The target is the addiction module toxin RelE from Candidatus Shapirobacteria.

Target sequence: MRYVIKYANDKVEEEIKKFVMSLQKPTIEKILRAFDLLELFGNRVGLPHSKSMGGGLFELRIRGREEIRFFYTFKKGVIILSAFKKKTKKTPERELNTAIKRLHNI

Starting binder: MDEVERIYRRFKRHQRRYERRIENSDDKREAERYRRRLERAYRRYLRRIERLADESRGNSDKYEKLIFEIAFFRRRFRRFVAFFLEKLERR

Structure prediction before any mutation:
């Protein structure tokens, strides 16, 4: 494996793990495979699985019955900042602001 | 899944303690001893989660959730290994 997956801090890791484990099993499987891509490629995963949001922020996309998004950054590895279930076509401003705040505090 | 949560929490405490010890150590042999101790703890806890999964084979929902817990636990240990190798390079 080339890269490791970190989290902004231990509280964020606990929060995100609980969130992921609350999802449907096929969704969890897709997330774990997407994490494998992050470990292989880092910020080079690219579309359709990942998108650059500018400012060093990236979005990992899990599609299917549950639409899941992870915001992450790349600093010698992947740092996951937040995760949420997408309920509407628009990215919730609250979730983006959370990720930006965490990005500036790491 | 109270037992898995306790295992995960206990391992996190061990990992943070040993990471601090490795960070504060100038001695490569001492750092390697801390790595070995944490790896033994990791494998011991992993075996406990695997036994829970084996005991849950009659309940596919519980079994599959435990397999996912194992995947998260293994990934956390990889993070420690990367931390350790990085610290060795600086010595």
């Amino acid at each position: 494996m080339r890269y490791v997956i970190k989290y902004a801090n231990d509280k964020v890791e606990e929060e995100i793990k609980k969130f992921v484990m609350s999802l449907q099993k096929p969704t969890i499987e897709k997330i774990l495979r997407a994490f494998d891509l992050l470990e292989l490629f880092g910020n080079r995963v690219g579309l359709p699985h990942s998108k650059s949001m500018g400012g060093g922020l990236f979005e990992l996309r899990i599609r299917g019955r549950e639409e899941i998004r992870f915001f992450y950054t790349f600093k010698k590895g992947v740092i996951i900042l937040s995760a949420f279930k997408k309920k509407t076509k628009k990215t919730p401003e609250r979730e983006l602001n959370t990720a930006i705040k965490r990005l500036h505090n790491i | 899944m109270d037992e898995v949560e306790r295992i995960y929490r206990r391992f996190k405490r061990h990992q943070r303690r040993y990471e601090r010890r490795i960070e504060n150590s100038d001695d490569k042999r001492e750092a390697e001893r801390y790595r070995r101790r944490l790896e033994r703890a990791y494998r011991r806890y992993l075996r406990r989660i695997e036994r829970l999964a084996d005991e849950s084979r009659g309940n596919s929902d519980k079994y599959e959730k435990l397999i996912f817990e194992i995947a998260f636990f293994r990934r956390r240990f990889r993070r420690f290994v990367a931390f350790f190798l990085e610290k060795l390079e600086r010595r």

Nothing here is measured: all structures and effects on binding are a model's predictions.

## Arginine at 61

The starting binder is our first template. On its third helix, D61 forms a salt bridge with target K25. What does D61→R do?

Prediction: The variant is a poorer predicted binder, so the template stays. R61 finds no lasting partner, and trading an attraction to target K25 for a like charge probably explains the loss.

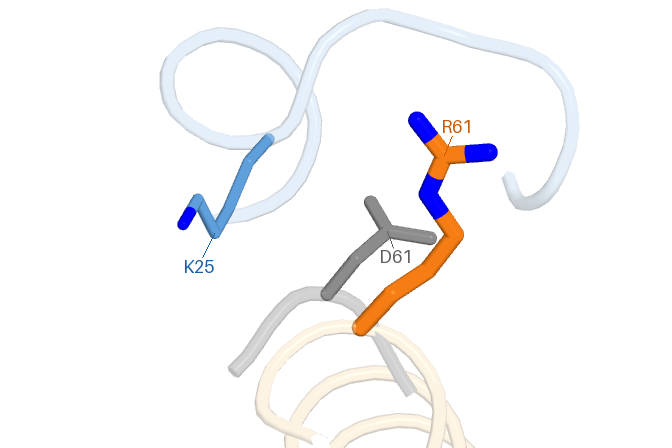
D61→R beside target K25, with the old side chain gray, the new one orange and target residues blue. Only one of the repeated predictions is pictured each time, with dashes for its possible hydrogen bonds; only those that persist from model to model count as bonds in the text.

## Asparagine at 65

One turn along, binder K65 rests against target M21 and hydrogen-bonds to its backbone. How does K65→N fare?

Prediction: It is predicted to bind more tightly and becomes the template. N65 still touches target M21 but now hydrogen-bonds to target K25. A short, neutral amide may be an easier neighbor for that lysine than another positive charge.

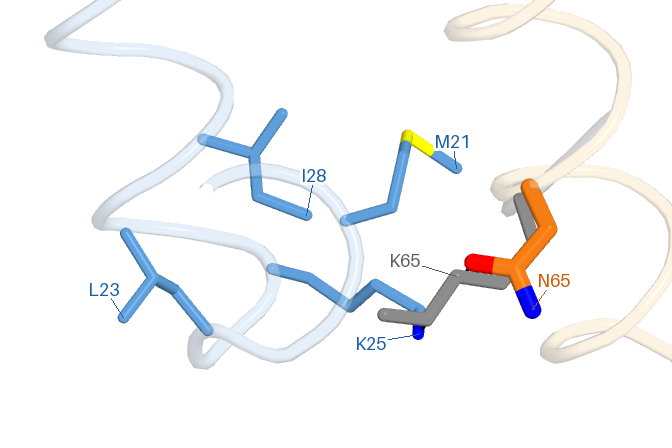
K65→N among target M21, L23, K25 and I28.

## Positions 79 and 86

Further along helix 3, R79 lies across target V4, I5 and K6 and pairs with target E13, while binder E86 grazes target K76. What happens with R79→E and E86→G together?

Prediction: The variant underperforms badly in silico and is dropped. The model cannot place it reliably, so its contacts are unknown. E79 might repel target E13, and glycine might loosen the helix, but the two effects cannot be separated.

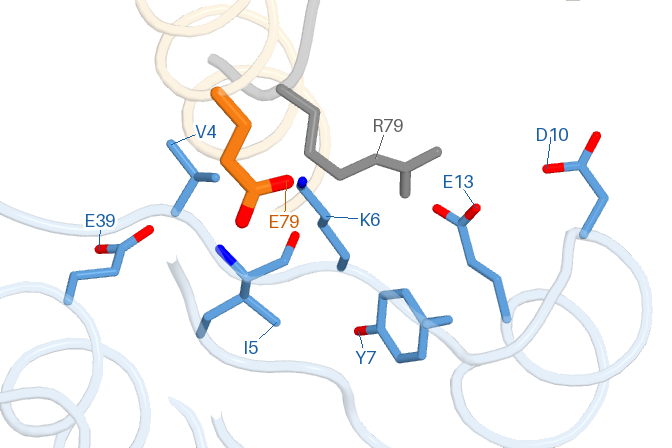
R79→E, overlaid on the template's pose, near target V4, I5, K6 and E13.

## Positions 61 and 68

Binder D61 still pairs with target K25, and the ring of binder F68 spans target M21, K25, I28, E29 and L32. What if D61→R is combined with F68→V?

Prediction: This is a better predicted binder, and both changes enter the template. R61 hydrogen-bonds to the backbone of target M21 and L23, while V68 nestles against target V20, M21 and I28. Binder F72 leaves target V20 and reaches Y7 and E13, and binder N65 loses its hydrogen bond to target K25. Since D61→R alone hurt the starting design, context seems to matter: the smaller valine may let the helix settle differently.

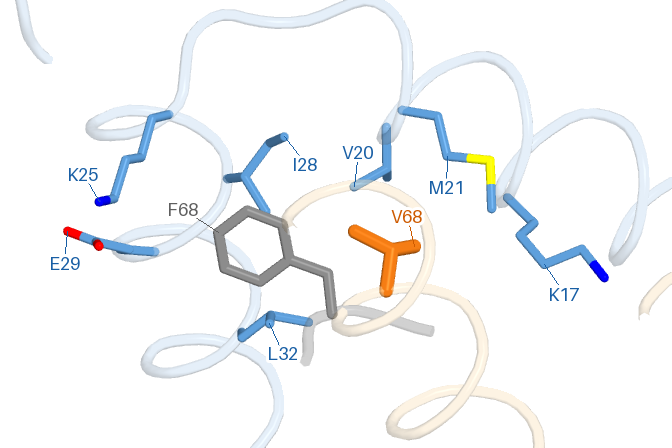
F68→V among target V20, M21, I28 and L32.

## Positions 76 and 78

On helix 3, R76 forms salt bridges with target D10 and E13, and R78 pairs with target E39 while touching target V4. How do R76→F and R78→M compare?

Prediction: The variant is predicted to bind far more weakly, and the template stands. F76 only brushes target E13, and M78 hardly reaches target V4. The salt bridges at both positions vanish, and hydrophobic side chains probably offer these acidic surroundings little in return.

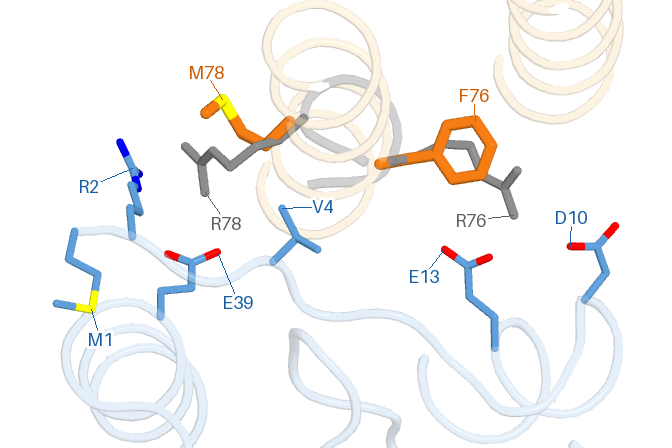
R76→F and R78→M with target V4, D10, E13 and E39.

## Positions 61 and 75

Binder R61 hydrogen-bonds to the target backbone at M21 and L23. Binder R75 leans on target F35 and pairs with target D36 and E39. What follows from R61→E with R75→L?

Prediction: The result is a much poorer predicted binder, and neither change is kept. No trustworthy complex emerges. Glutamate cannot donate arginine's hydrogen bonds and leucine makes no polar contacts, so either change could be responsible.

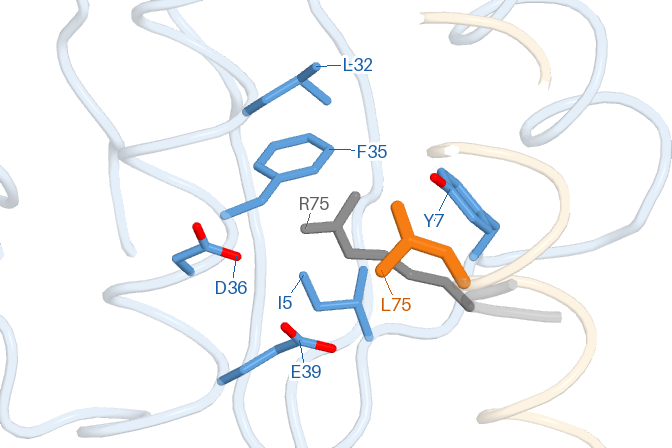
R75→L with target Y7, F35, D36 and E39.

## Positions 12 and 76

K12, on the binder's first helix, only skims target D10 and E14, while binder R76 bridges target D10 and E13. What do two neutral amides, K12→Q and R76→N, bring?

Prediction: They underperform the template by a wide margin in silico and are discarded. Q12 remains peripheral, and N76 has no stable contact. Losing the R76 salt bridges is the likelier cause, although that change is not tested alone.

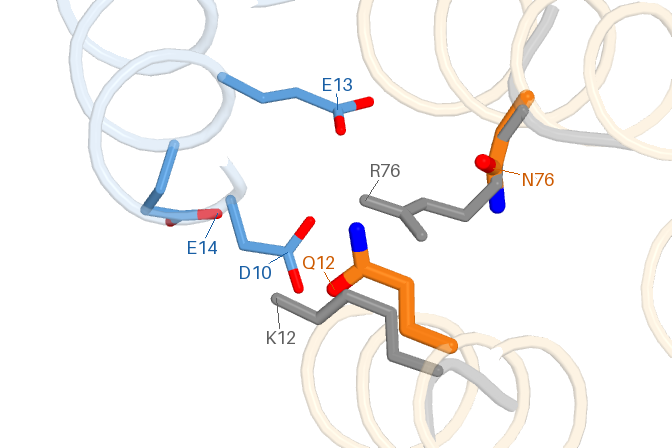
R76→N and K12→Q near target D10, E13 and E14.

## Positions 78 and 79

Binder R78 touches target V4 and pairs with target E39. Its neighbor R79 runs along the target strand from I5 to Y7, hydrogen-bonding to the I5 backbone and pairing with target E13. What about R78→M plus R79→F?

Prediction: Binding is predicted to be much weaker, so the template holds. M78 makes only glancing contact with target V4, and F79 retains just target K6. Lost polar contacts and a poorer fit along the strand may both contribute.

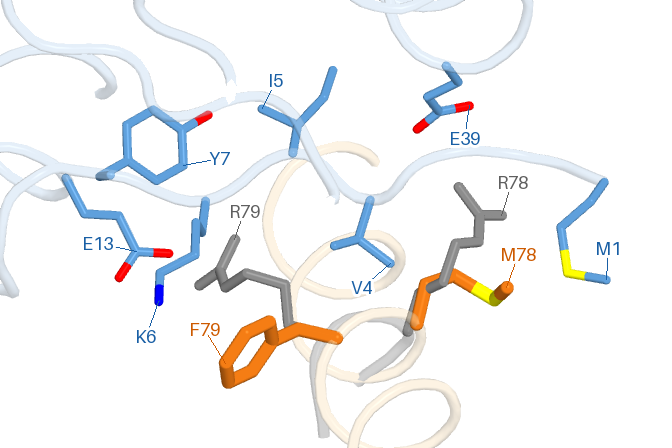
R79→F and R78→M beside target V4, I5, K6, Y7 and E39.

## Positions 8 and 78

Y8, on helix 1, hydrogen-bonds to target E13, and binder R78 still meets target V4 and E39. How does the design respond to Y8→A and R78→N?

Prediction: It performs about the same in silico, and the template is retained. A8 loses touch with the target, and N78 sits at the fringe of target V4 and E39. Apparently neither the Y8 hydrogen bond nor the R78 salt bridge is essential here.

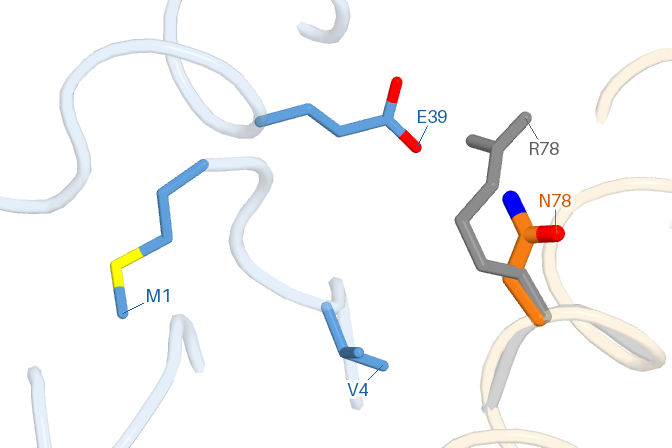
R78→N near target M1, V4 and E39.

## Phenylalanine at 78

The template therefore still has R78 against target V4 and paired with target E39. What does R78→F do by itself?

Prediction: It makes a far poorer predicted binder and is set aside. F78 lies against target R2 and V4, while binder R79 loses its hold on target I5 and Y7. Because asparagine was tolerated, the missing salt bridge seems an insufficient explanation. The bulky ring more likely disturbs how the helix meets the strand.

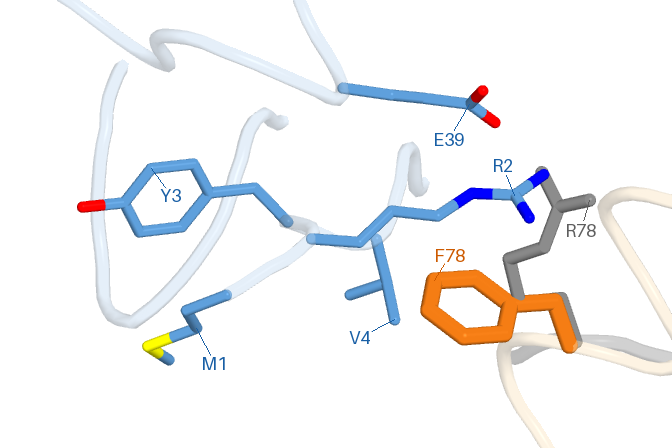
R78→F with target R2, V4 and E39.

## Positions 75 and 79

Binder R75 contacts target F35 and pairs with target D36 and E39. Binder R79 follows the target's I5 to Y7 strand and pairs with target E13. Where do R75→Q and R79→V lead?

Prediction: The variant outperforms the template in silico and replaces it. Q75 fits against target I5 and Y7, hydrogen-bonding to the tyrosine, while V79 sits on target V4 and K6. Binder Y8 also gains contact with target E13. A close fit to the strand seems to outweigh the lost salt bridges, though neither change can take the credit alone.

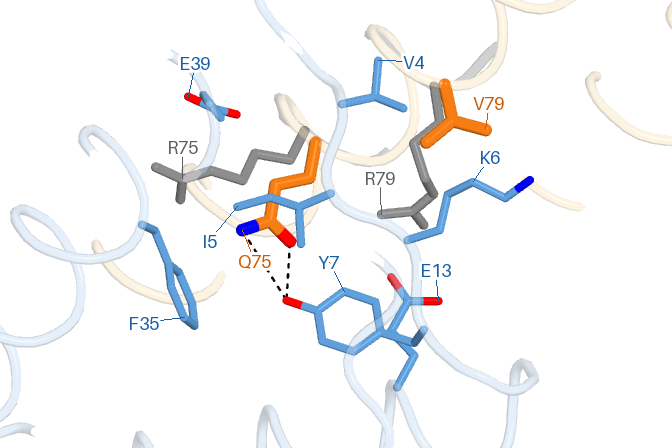
R75→Q and R79→V along target V4, I5, K6 and Y7.

## Positions 77 and 84

Neither F77 nor F84, both on helix 3, has a persistent contact with the target. What is the effect of F77→L and F84→I?

Prediction: The pair is predicted to bind much more weakly and is not adopted. Both new residues also stay off the target, and binder Y8 loses some contact with target E13. That hardly explains the drop; perhaps the rings support the binder's own fold.

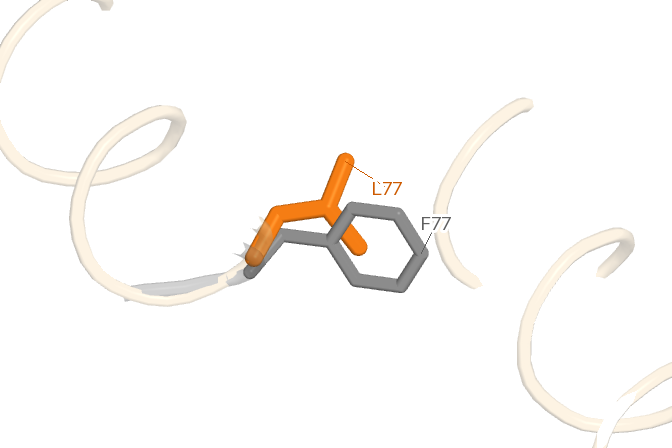
F77→L, with no target residue near enough to draw.

## Valine at 64

Binder E64 rests on target K25, close to the like charge of target E29. How does E64→V turn out?

Prediction: It is a comparable predicted binder, and the template keeps E64. V64 touches target K25 and I28, but neither the added hydrophobic contact nor the removed charge appears to count for much.

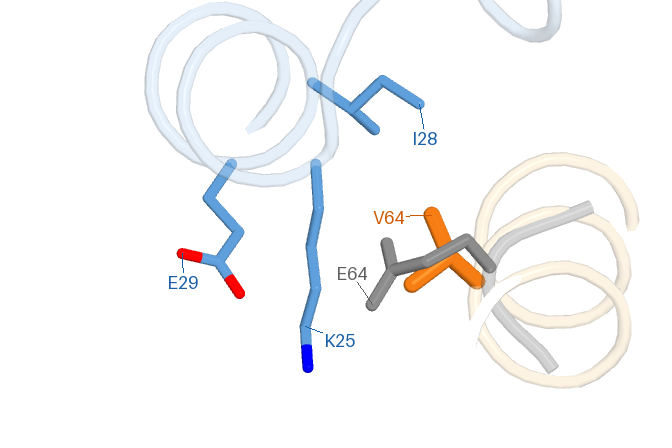
E64→V beside target K25, I28 and E29.

## Glutamate at 16

On helix 1, R16 forms a salt bridge with target D10. What happens when R16→E reverses its charge?

Prediction: The variant is predicted to bind about as tightly, leaving the template unchanged. E16 now sits near the like charge of target D10. Water may screen this pair, making its charges relatively unimportant.

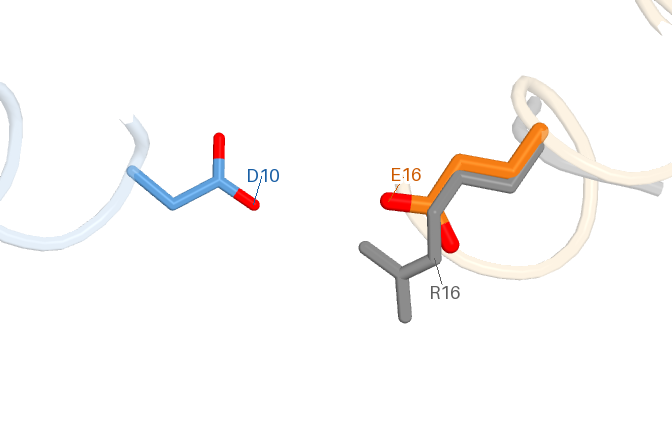
R16→E next to target D10.

## Positions 23 and 91

E23 on helix 1 and R91 at the binder's tail have no regular target partners. Do E23→R and R91→Q make a difference?

Prediction: The variant roughly matches the template in silico and is not carried forward. Neither new residue engages the target, consistent with both lying outside the interface.

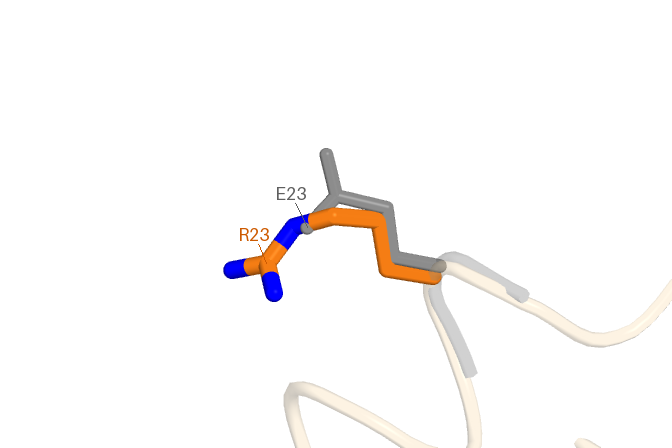
E23→R, with no target residue within drawing range.

## Positions 8 and 86

Binder Y8 lies against target E13 and hydrogen-bonds to it, and binder E86 forms a salt bridge with target K76. What comes of Y8→K with E86→Q?

Prediction: This is a far poorer predicted binder, so both changes are dropped. K8 lands near the positive charge of target K17, and Q86 has no lasting partner. Alanine at 8 was tolerated in an earlier pair, which points toward the new repulsion, the lost salt bridge, or both.

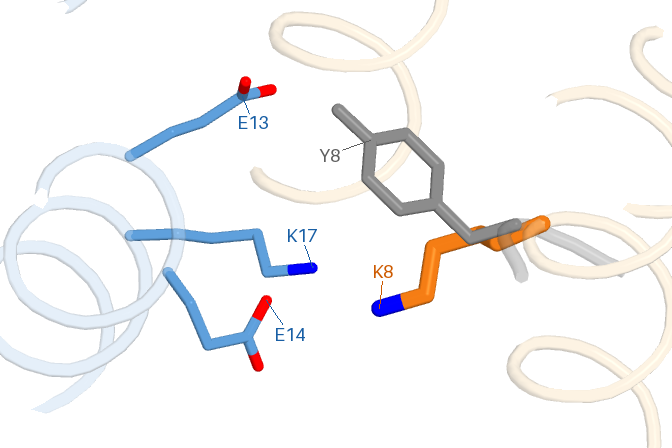
Y8→K near target E13, E14 and K17.

## Tyrosine at 72

In the middle of helix 3, F72 sits among target Y7, E13, I16 and K17. What does the added hydroxyl of F72→Y do?

Prediction: The variant underperforms sharply in silico, and F72 stays. Y72 gains a hydrogen bond to target Y7 but loses contact with target I16. Fitting a polar group into this partly hydrophobic site probably costs more than the bond repays.

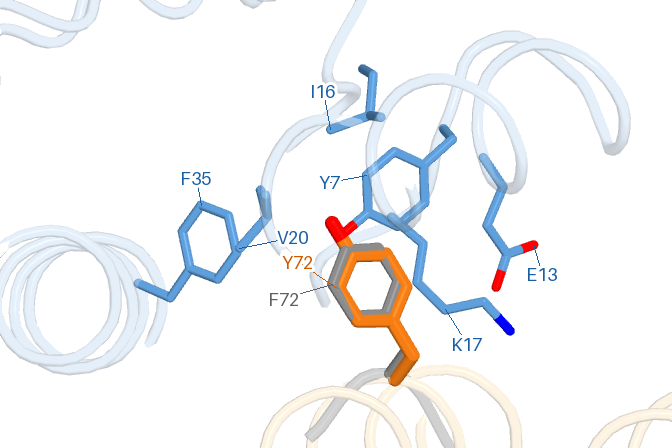
F72→Y among target Y7, E13, I16 and K17.

## Phenylalanine at 68

Binder V68 is tucked against target V20, M21 and I28. What if V68→F restores the starting residue?

Prediction: The variant is predicted to bind far more weakly, and V68 remains. The model finds no dependable placement for it. The starting binder accommodated this ring, so the intervening changes may have produced a fit that no longer leaves room for it.

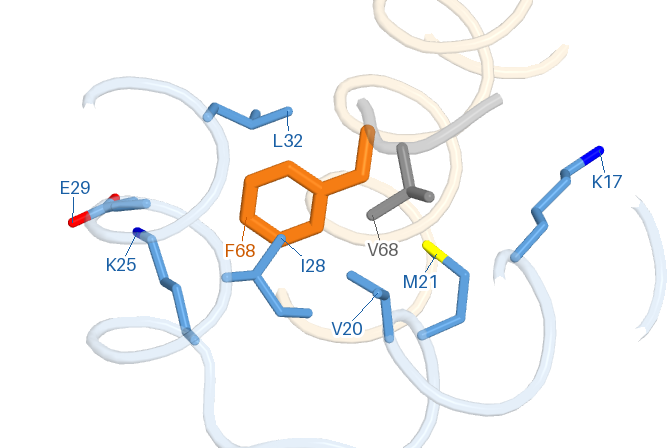
V68→F with target V20, M21, I28 and L32.

## What this target wants

The best design carries D61→R, K65→N, F68→V, R75→Q and R79→V. It is a far better predicted binder than the start, with a confidently modelled interface.

Final binder: MDEVERIYRRFKRHQRRYERRIENSDDKREAERYRRRLERAYRRYLRRIERLADESRGNSRKYENLIVEIAFFRQRFRVFVAFFLEKLERR

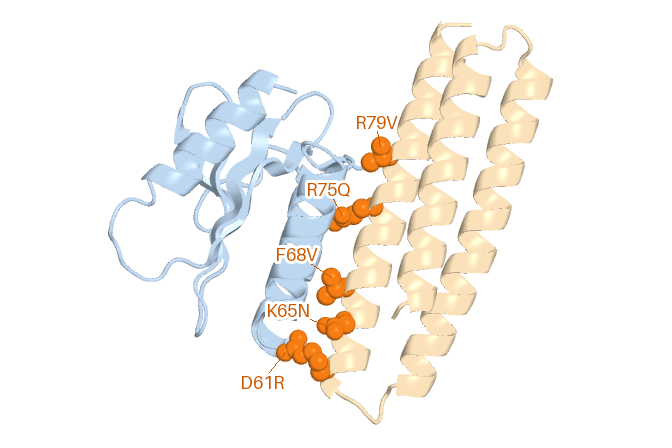
The final complex, with the target pale blue, the binder pale orange and side chains that differ from the start as orange spheres.

The predictions favor an interface carried by the binder's third helix. At its center, they prefer a compact valine at 68 against target V20, M21 and I28, and phenylalanine at 72 against target Y7 and I16. Glutamine at 75 and valine at 79 together suit the target stretch from V4 to Y7.

Around that center, they favor polar side chains: asparagine at 65 beside target M21, arginine at 61 to reach the target backbone when 68 is valine, and probably arginine at 76 for target D10 and E13. Binder positions 16, 23, 64 and 91 tolerate the changes tried.

On this framework, the predictions argue against phenylalanine at 68 or 78 and tyrosine at 72. Paired changes also suggest caution with lysine at 8, glutamate or phenylalanine at 79, and replacing binder E86. Binder F77 and F84 look worth keeping too, even though neither steadily touches the target.